A helical minibinder for the small subunit of acetolactate synthase

A lone tyrosine was the only aromatic residue in this site on the acetolactate synthase small subunit from Actinomycetota. It shared a mostly helical surface with alanines, leucines, a valine and several charged side chains.

The target sequence, possibly one domain of the protein, was: MSAHTISVRLENRPGALARVSQLFSRRGYNIQSLAVGPTERPDISRLTLRVDCSEHSLEQIEKQMHKLVNVLRVTELRPDEAVERELALITVSVATDRRAELVALSQVAGAQVADIGRDAITFEFVGRPDQVEAFEELVRPYGVRELVRTGRVGLRRPSATARGAQPSVNV

The starting binder, 80 residues long, was: GRIERIQESWVHAMRIKAKQAYRGNESEQAFLNLYEKMRQVGLDFFEGEGLSMKDFEKVMAAVEKAFNEYFNLWLAEQAQ

Predicted starting complex, target first:
């Protein structure tokens, strides 16, 4: 898989996100997930994109993103340089006689019970995207009624070595 | 049956969690905490459901084998 994570700082203004969407549509860029929300600056939003780069290079996508008027910064988040997290809500159908078993499994897996109904349980899981997928796999045999994933958000690790700061960096 | 289904689910969960701990180069205490957590949850579940402790120990023996797949590998790498 040639997917990459891109973090984009946007001005928090009408039309900013729409212009990103329009760029991707016109260029045929394949977005696997998109998360957007506020940052520590009220006038700036952060967009976390997971993009398939099999047909278009990451460099091309970054260059095009930088041309958009409301885009302030575009940065790749590499797996070893970033903290990435995603939240999922998963409603699992469960017969009454299997409910306790499913709750026990969720405790082992590190999920929280968000709601218990007569014939289903809604779980909350927060983790890395691969951990979210693993939890989905764990509960699939019980019957997933519905699932929603936020898509990942990410920040560069404070502990990561700065790119371009090393004497041996290829410039 | 019910016990075999529980065993399969818990072995799968342990294998996933232990692999994640191994790939993350977690501490020895993190591995032990993982095992103890599943054992405690399992004990509470079996007692709450009125299931036999013989079946609990059978399930946990299988879970322990899955745990050791990664814990023993991790231990060997720390001794190098």
């Amino acid at each position: 898989m040639s997917a990459h994570t891109i973090s984009v700082r946007l001005e928090n203004r009408p039309g900013a996100l729409a212009r990103v969407s329009q760029l991707f549509s016109r260029r045929g860029y394949n977005i696997q997930s998109l998360a957007v929300g506020p940052t520590e600056r009220p006038d700036i939003s952060r967009l976390t994109l997971r993009v398939d780069c099999s047909e278009h290079s990451l460099e091309q996508i970054e260059k095009q993103m930088h041309k958009l008027v409301n885009v302030l910064r575009v940065t790749e988040l590499r797996p070893d340089e970033a903290v990435e997290r995603e939240l999922a809500l998963i409603t699992v159908s469960v017969a009454t006689d299997r409910r306790a078993e499913l709750v026990a499994l969720s405790q082992v897996a590190g999920a929280q019970v968000a709601d218990i109904g007569r014939d289903a349980i809604t779980f909350e899981f927060v983790g890395r995207p691969d951990q979210v997928e693993a939890f989905e796999e764990l509960v699939r045999p019980y019957g997933v009624r519905e699932l929603v994933r936020t898509g990942r958000v990410g920040l560069r690790r404070p502990s990561a070595t700065a790119r371009g700061a090393q004497p041996s960096v290829n410039v | 049956g019910r016990i075999e289904r529980i065993q399969e689910s818990w072995v799968h969960a342990m294998r996933i969690k232990a692999k994640q701990a191994y790939r993350g180069n977690e501490s020895e205490q993190a591995f032990l905490n993982l095992y103890e957590k599943m054992r405690q949850v399992g004990l509470d579940f079996f007692e709450g459901e009125g299931l036999s402790m013989k079946d609990f120990e059978k399930v946990m023996a299988a879970v322990e084998k899955a745990f050791n797949e990664y814990f023993n590998l991790w231990l060997a790498e720390q001794a190098q």

Nothing was measured in a laboratory; all structures and outcomes were computed. In the starting model, the binder's first helix placed Arg5 against target Arg98 and Glu101, with Ile6 also on Glu101. Binder His12, Ala13 and Ile16 covered a patch formed by target Ala134, Glu137 and Leu138. From the second helix, Met38, Val41 and Phe45 lay along the target between Ala100 and Val108. Each variant was made from and compared with the current lead, initially this design.

With Ile6→Leu, the binder was predicted to hold the target about as firmly. Both isomers rested against target Glu101 from the first helix, so the position of the branch seemed to matter little. Ile6 was retained.

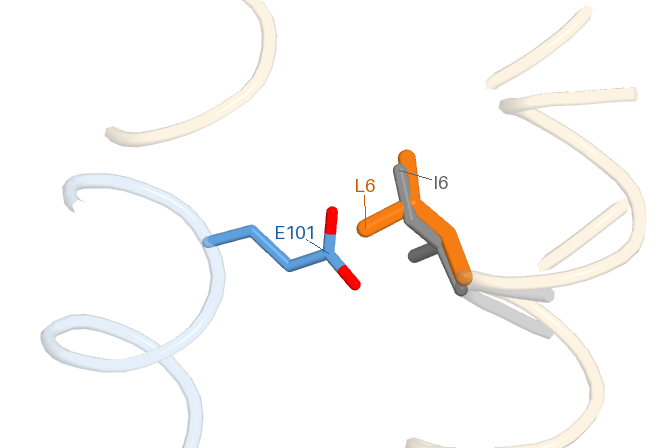
Ile6→Leu is shown beside target Glu101, with the old side chain gray, the new one orange and the target blue. Only one of the repeated predictions is pictured each time, with dashes for its possible hydrogen bonds; the description keeps to bonds found in a majority of the models.

With Ala30→Ser installed, the design was expected to prove a roughly equivalent binder. Neither residue made steady contact with the target from this second-helix position. Binder Ile16 lost its contact with target Leu138 at no evident cost, and the current lead stood.

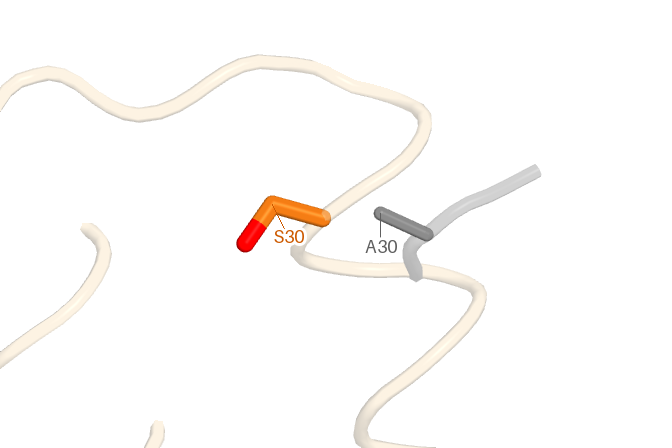
Ala30→Ser is shown with no target residue near enough to draw.

Predicted engagement of the target by the Ile16→Ala and Phe45→Ile variant waned sharply. Ile16 had covered target Ala134 and Leu138, while the Phe45 ring had spanned target Ala100, Glu101 and Ala104. The variant could not be placed reliably on the target. Losing nonpolar surface from both helices was a plausible cause, but the share of each change was unknown, and neither was kept.

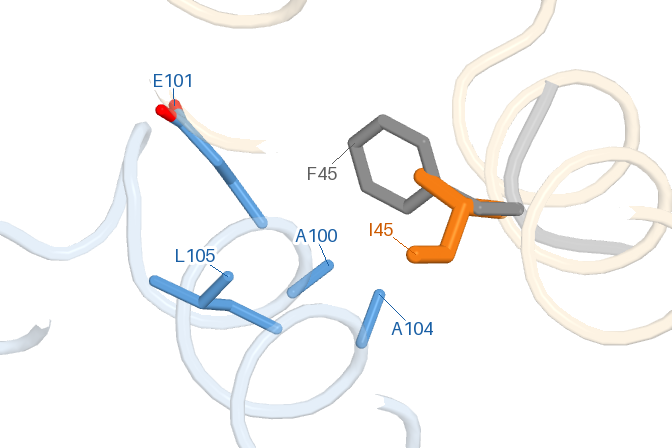
Phe45→Ile is shown near target Ala100, Glu101, Ala104 and Leu105, with the variant laid onto the earlier pose.

Adding His12→Glu and Ile16→Ala to the binder was expected to make binding weaker. His12 had lain against target Glu137 and Leu138, so a glutamate there might have met charge repulsion, while alanine at 16 offered less surface to the same patch. The variant's placement was too uncertain to confirm either idea, and it was set aside.

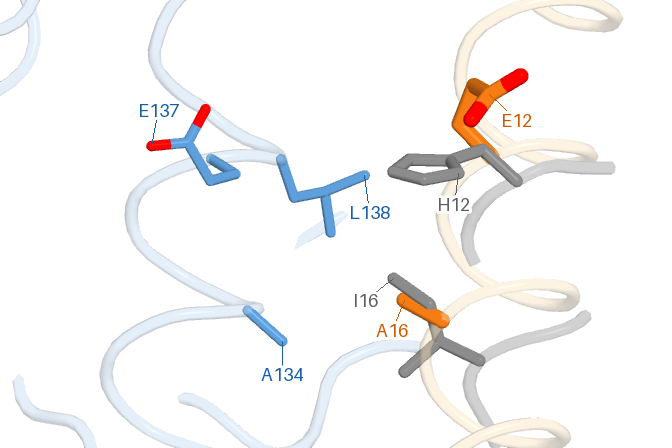
His12→Glu and Ile16→Ala are shown with target Ala134, Glu137 and Leu138.

With Trp10→Phe and Ile16→Val, the modelled binder held the target far more firmly. In the first helix, tryptophan had only grazed target Ala104 and Leu105, whereas phenylalanine settled against Leu105. Val16 kept the contacts with target Ala134 and Leu138 and added Glu137. Binder Ser9 gained hydrogen bonds to target Arg98 and Glu101, and binder Arg5 a salt bridge to target Asp97, although Ile6 left Glu101. The smaller side chains may have let the helix seat better, but neither change was tested alone. This variant became the current lead.

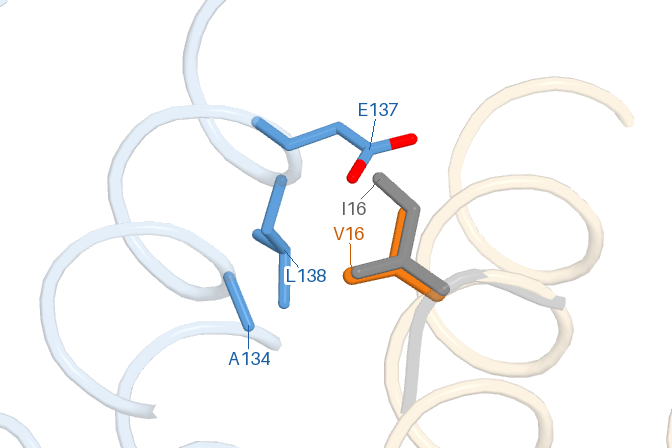
Ile16→Val is shown with target Ala134, Glu137 and Leu138, with the old binder laid onto the new pose.

With Lys19→Arg and Leu32→Phe installed, the design was predicted to be a comparable binder. Arginine preserved the first-helix salt bridge that lysine had made with target Glu137, as suited another long cation. Position 32, in the second helix, had no steady target contact either way. Binder Arg5 lost its bridge to target Asp97, and neither change was carried forward.

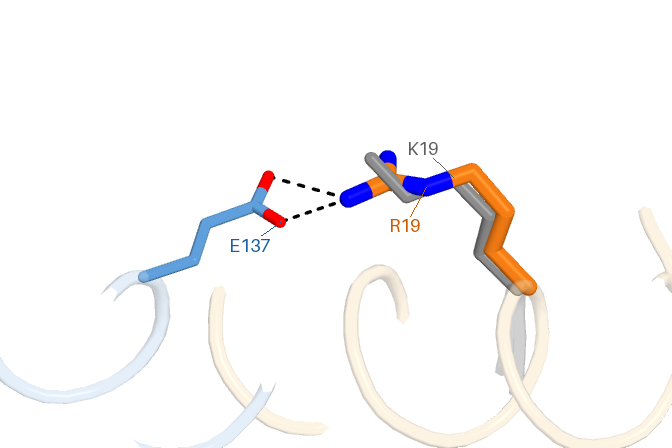
Lys19→Arg is shown beside target Glu137.

Computed engagement of the target by the Lys37→Ile variant waned. Both side chains reached from the second helix to target Val108, lysine presumably through its hydrocarbon stem. The contacts did not explain the decline, and Lys37 stayed.

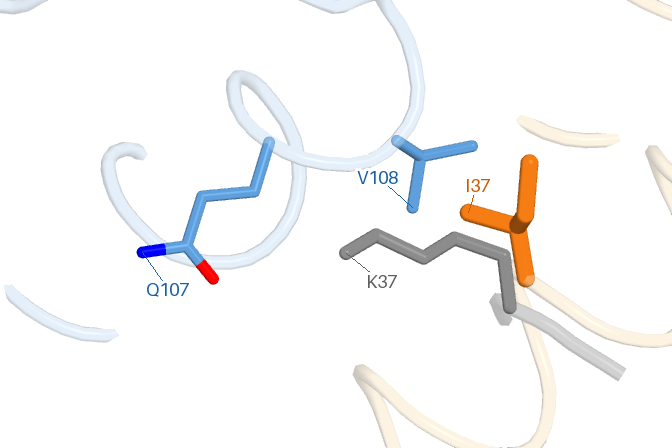
Lys37→Ile is shown with target Gln107 and Val108.

Adding Ala13→Ile made predicted binding much weaker. Alanine had fitted against target Leu105 and Leu138. Isoleucine touched these and Val108 too, and binder Lys37 and Val41 gained contact with target Gln107. However, binder His12 lost its hydrogen bond to the backbone of target Glu137. The added bulk probably shifted the first helix, so that wider contact came with a poorer fit. Ala13 was retained.

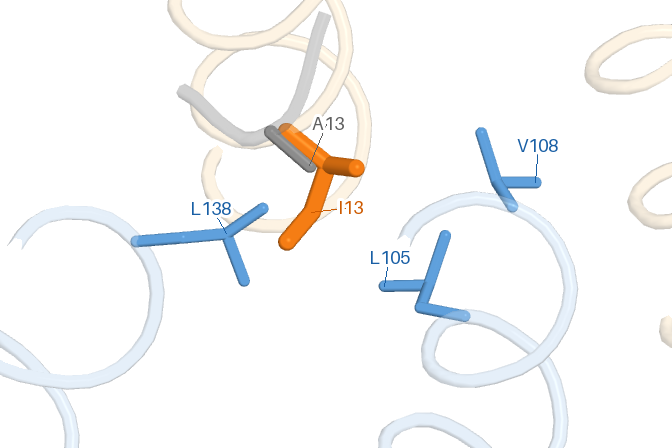
Ala13→Ile is shown with target Leu105, Val108 and Leu138.

With His12→Val and Lys19→His, the binder was predicted to hold the target far less firmly. Besides its backbone hydrogen bond, His12 had rested on target Leu138 and Pro141. Valine, whose side chain cannot hydrogen bond, merely brushed Pro141. His19, shorter than lysine and usually neutral, lost the salt bridge to target Glu137 and found no steady partner. Either loss could have contributed, and both changes were dropped.

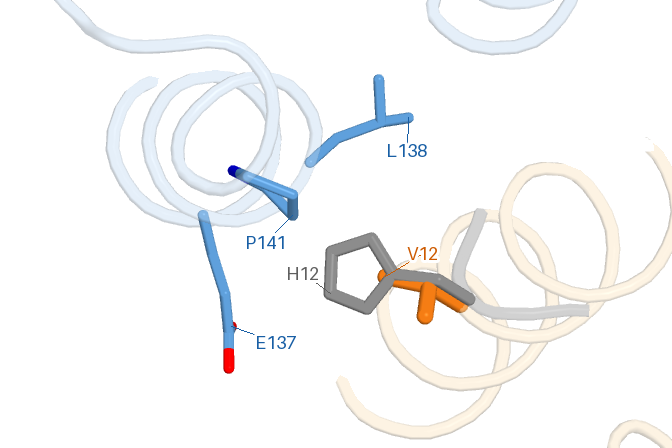
His12→Val is shown with target Glu137, Leu138 and Pro141.

With Lys37→Ser and Met38→Leu installed, the design was expected to prove a far inferior binder. Serine scarcely reached target Val108. The flexible methionine had spanned target Leu105 and Val108, whereas leucine kept only Val108. Reduced reach from the second helix was a likely cause, though it could not be assigned to one change. The current lead stood.

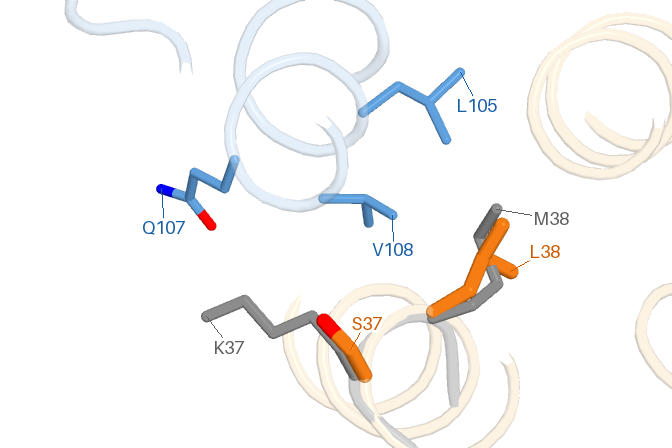
Lys37→Ser and Met38→Leu are shown with target Leu105, Gln107 and Val108.

Modelled engagement of the target by the Leu34→Lys and Phe45→Asn variant fell steeply. Leu34, in the second helix, had only skimmed target Val108, while Phe45 had covered target Ala100, Glu101 and Ala104. A small polar amide would probably replace that ring poorly, but no dependable arrangement of the complex emerged, and the new lysine may also have mattered. Neither change was kept.

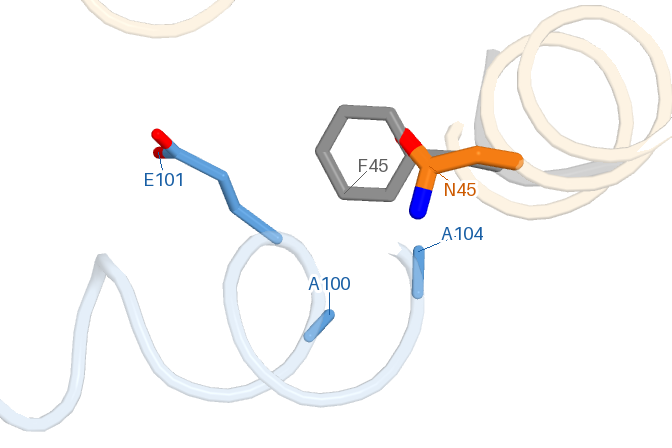
Phe45→Asn is shown with target Ala100, Glu101 and Ala104.

Adding Glu26→Asp left predicted binding essentially no different. In the binder's loop, the shorter acid gave up a salt bridge to target Arg128, while binder Arg5 switched its own bridge from target Asp97 to Glu101. The loop's ion pair may have been worth little, as is common where water competes for charges. Glu26 remained.

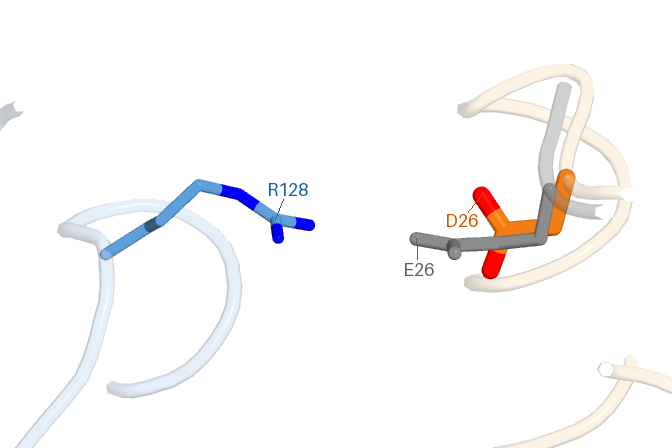
Glu26→Asp is shown near target Arg128.

With Gly24→Ala, the modelled binder held the target more firmly. Glycine, at the end of the first helix, had made no steady contact, whereas alanine lightly touched target Arg128 and Asp130. Binder Glu26 also came near the like charge of Asp130. These contacts hardly explained the gain, which may have reflected alanine's greater preference for a helix. This variant became the current lead.

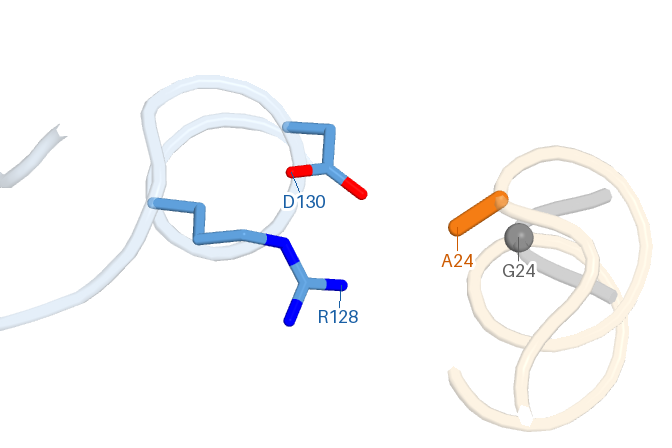
Gly24→Ala is shown with target Arg128 and Asp130.

With Ser9→Tyr installed, the design was predicted to be a much poorer binder. The ring lay against target Glu101, Pro141 and Tyr142, but serine's hydrogen bonds to target Arg98 and Glu101 disappeared. Farther along, binder Lys17 left target Ala109, binder Gln20 left target Gln131, and binder Glu26 drew away from target Asp130. The large ring had perhaps displaced the helix, and Ser9 was retained.

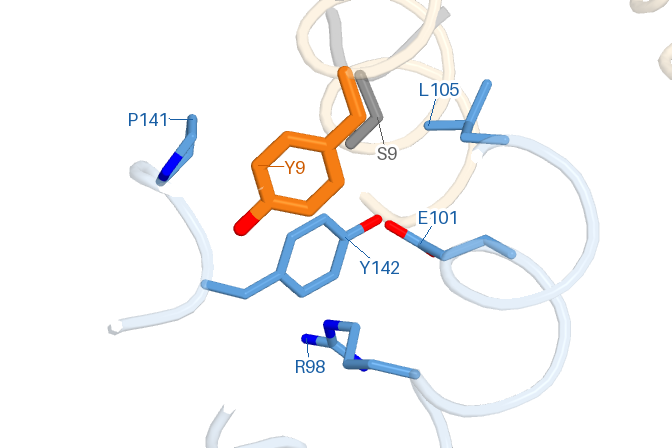
Ser9→Tyr is shown with target Arg98, Glu101, Leu105, Pro141 and Tyr142.

Predicted engagement of the target by the Lys37→Phe variant waned greatly. In the current lead, lysine only brushed target Gln107 and Val108. Phenylalanine made fuller contact with Val108, but binder Gln20 lost target Gln131, and binder Glu26 again moved from target Asp130. Together with the isoleucine result, this suggested that hydrophobic bulk suited position 37 poorly, for reasons the contacts left unclear. The change was not kept.

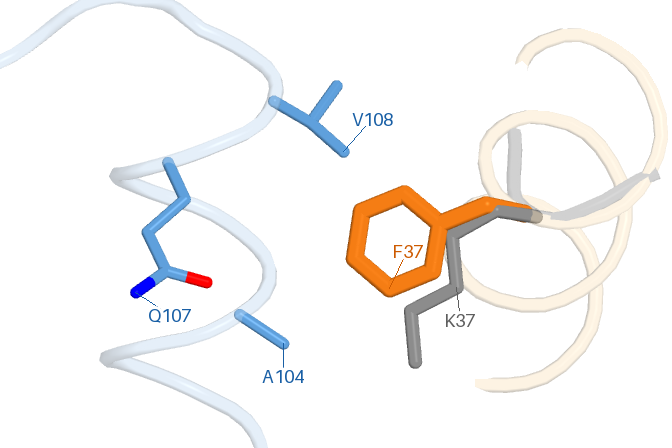
Lys37→Phe is shown with target Ala104, Gln107 and Val108, with the old binder laid onto the new pose.

The best design of the series carried Trp10→Phe, Ile16→Val and Gly24→Ala. It ranked far above the start in predicted binding, with a confidently modelled interface. Its sequence was: GRIERIQESFVHAMRVKAKQAYRANESEQAFLNLYEKMRQVGLDFFEGEGLSMKDFEKVMAAVEKAFNEYFNLWLAEQAQ

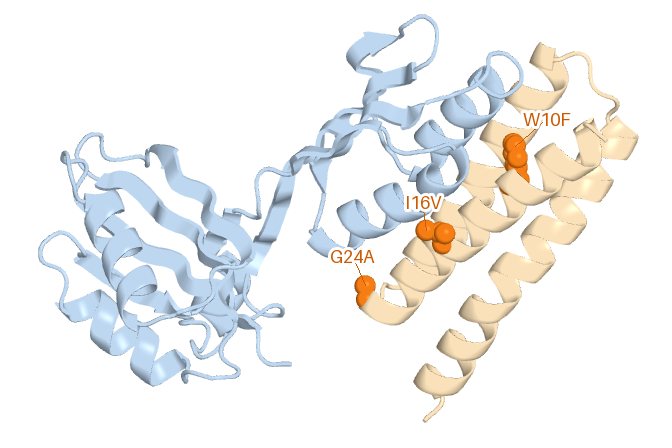
The final complex is shown with the target pale blue, the binder pale orange and the side chains that differ from the start as orange spheres.

Overall, the predictions favored a close nonpolar fit over target Leu105, Val108 and Leu138. On the binder's first helix, this meant a small Ala13 with Phe10 and Val16, the latter two supported only as a pair. On the second, it meant a long Met38 and a broad Phe45, both judged only through paired changes, along with the untested Val41. The favored polar contacts ran from binder Ser9 to target Arg98 and Glu101, and from binder His12 and a lysine or arginine at 19 to target Glu137. Alanine was preferred to glycine at binder position 24, while conservative changes at 6, 26, 30 and 32 mattered little. The predictions disfavored bulk at 9 and 13, hydrophobic replacements for Lys37, and combinations that stripped away nonpolar cover or the polar links to target Glu137.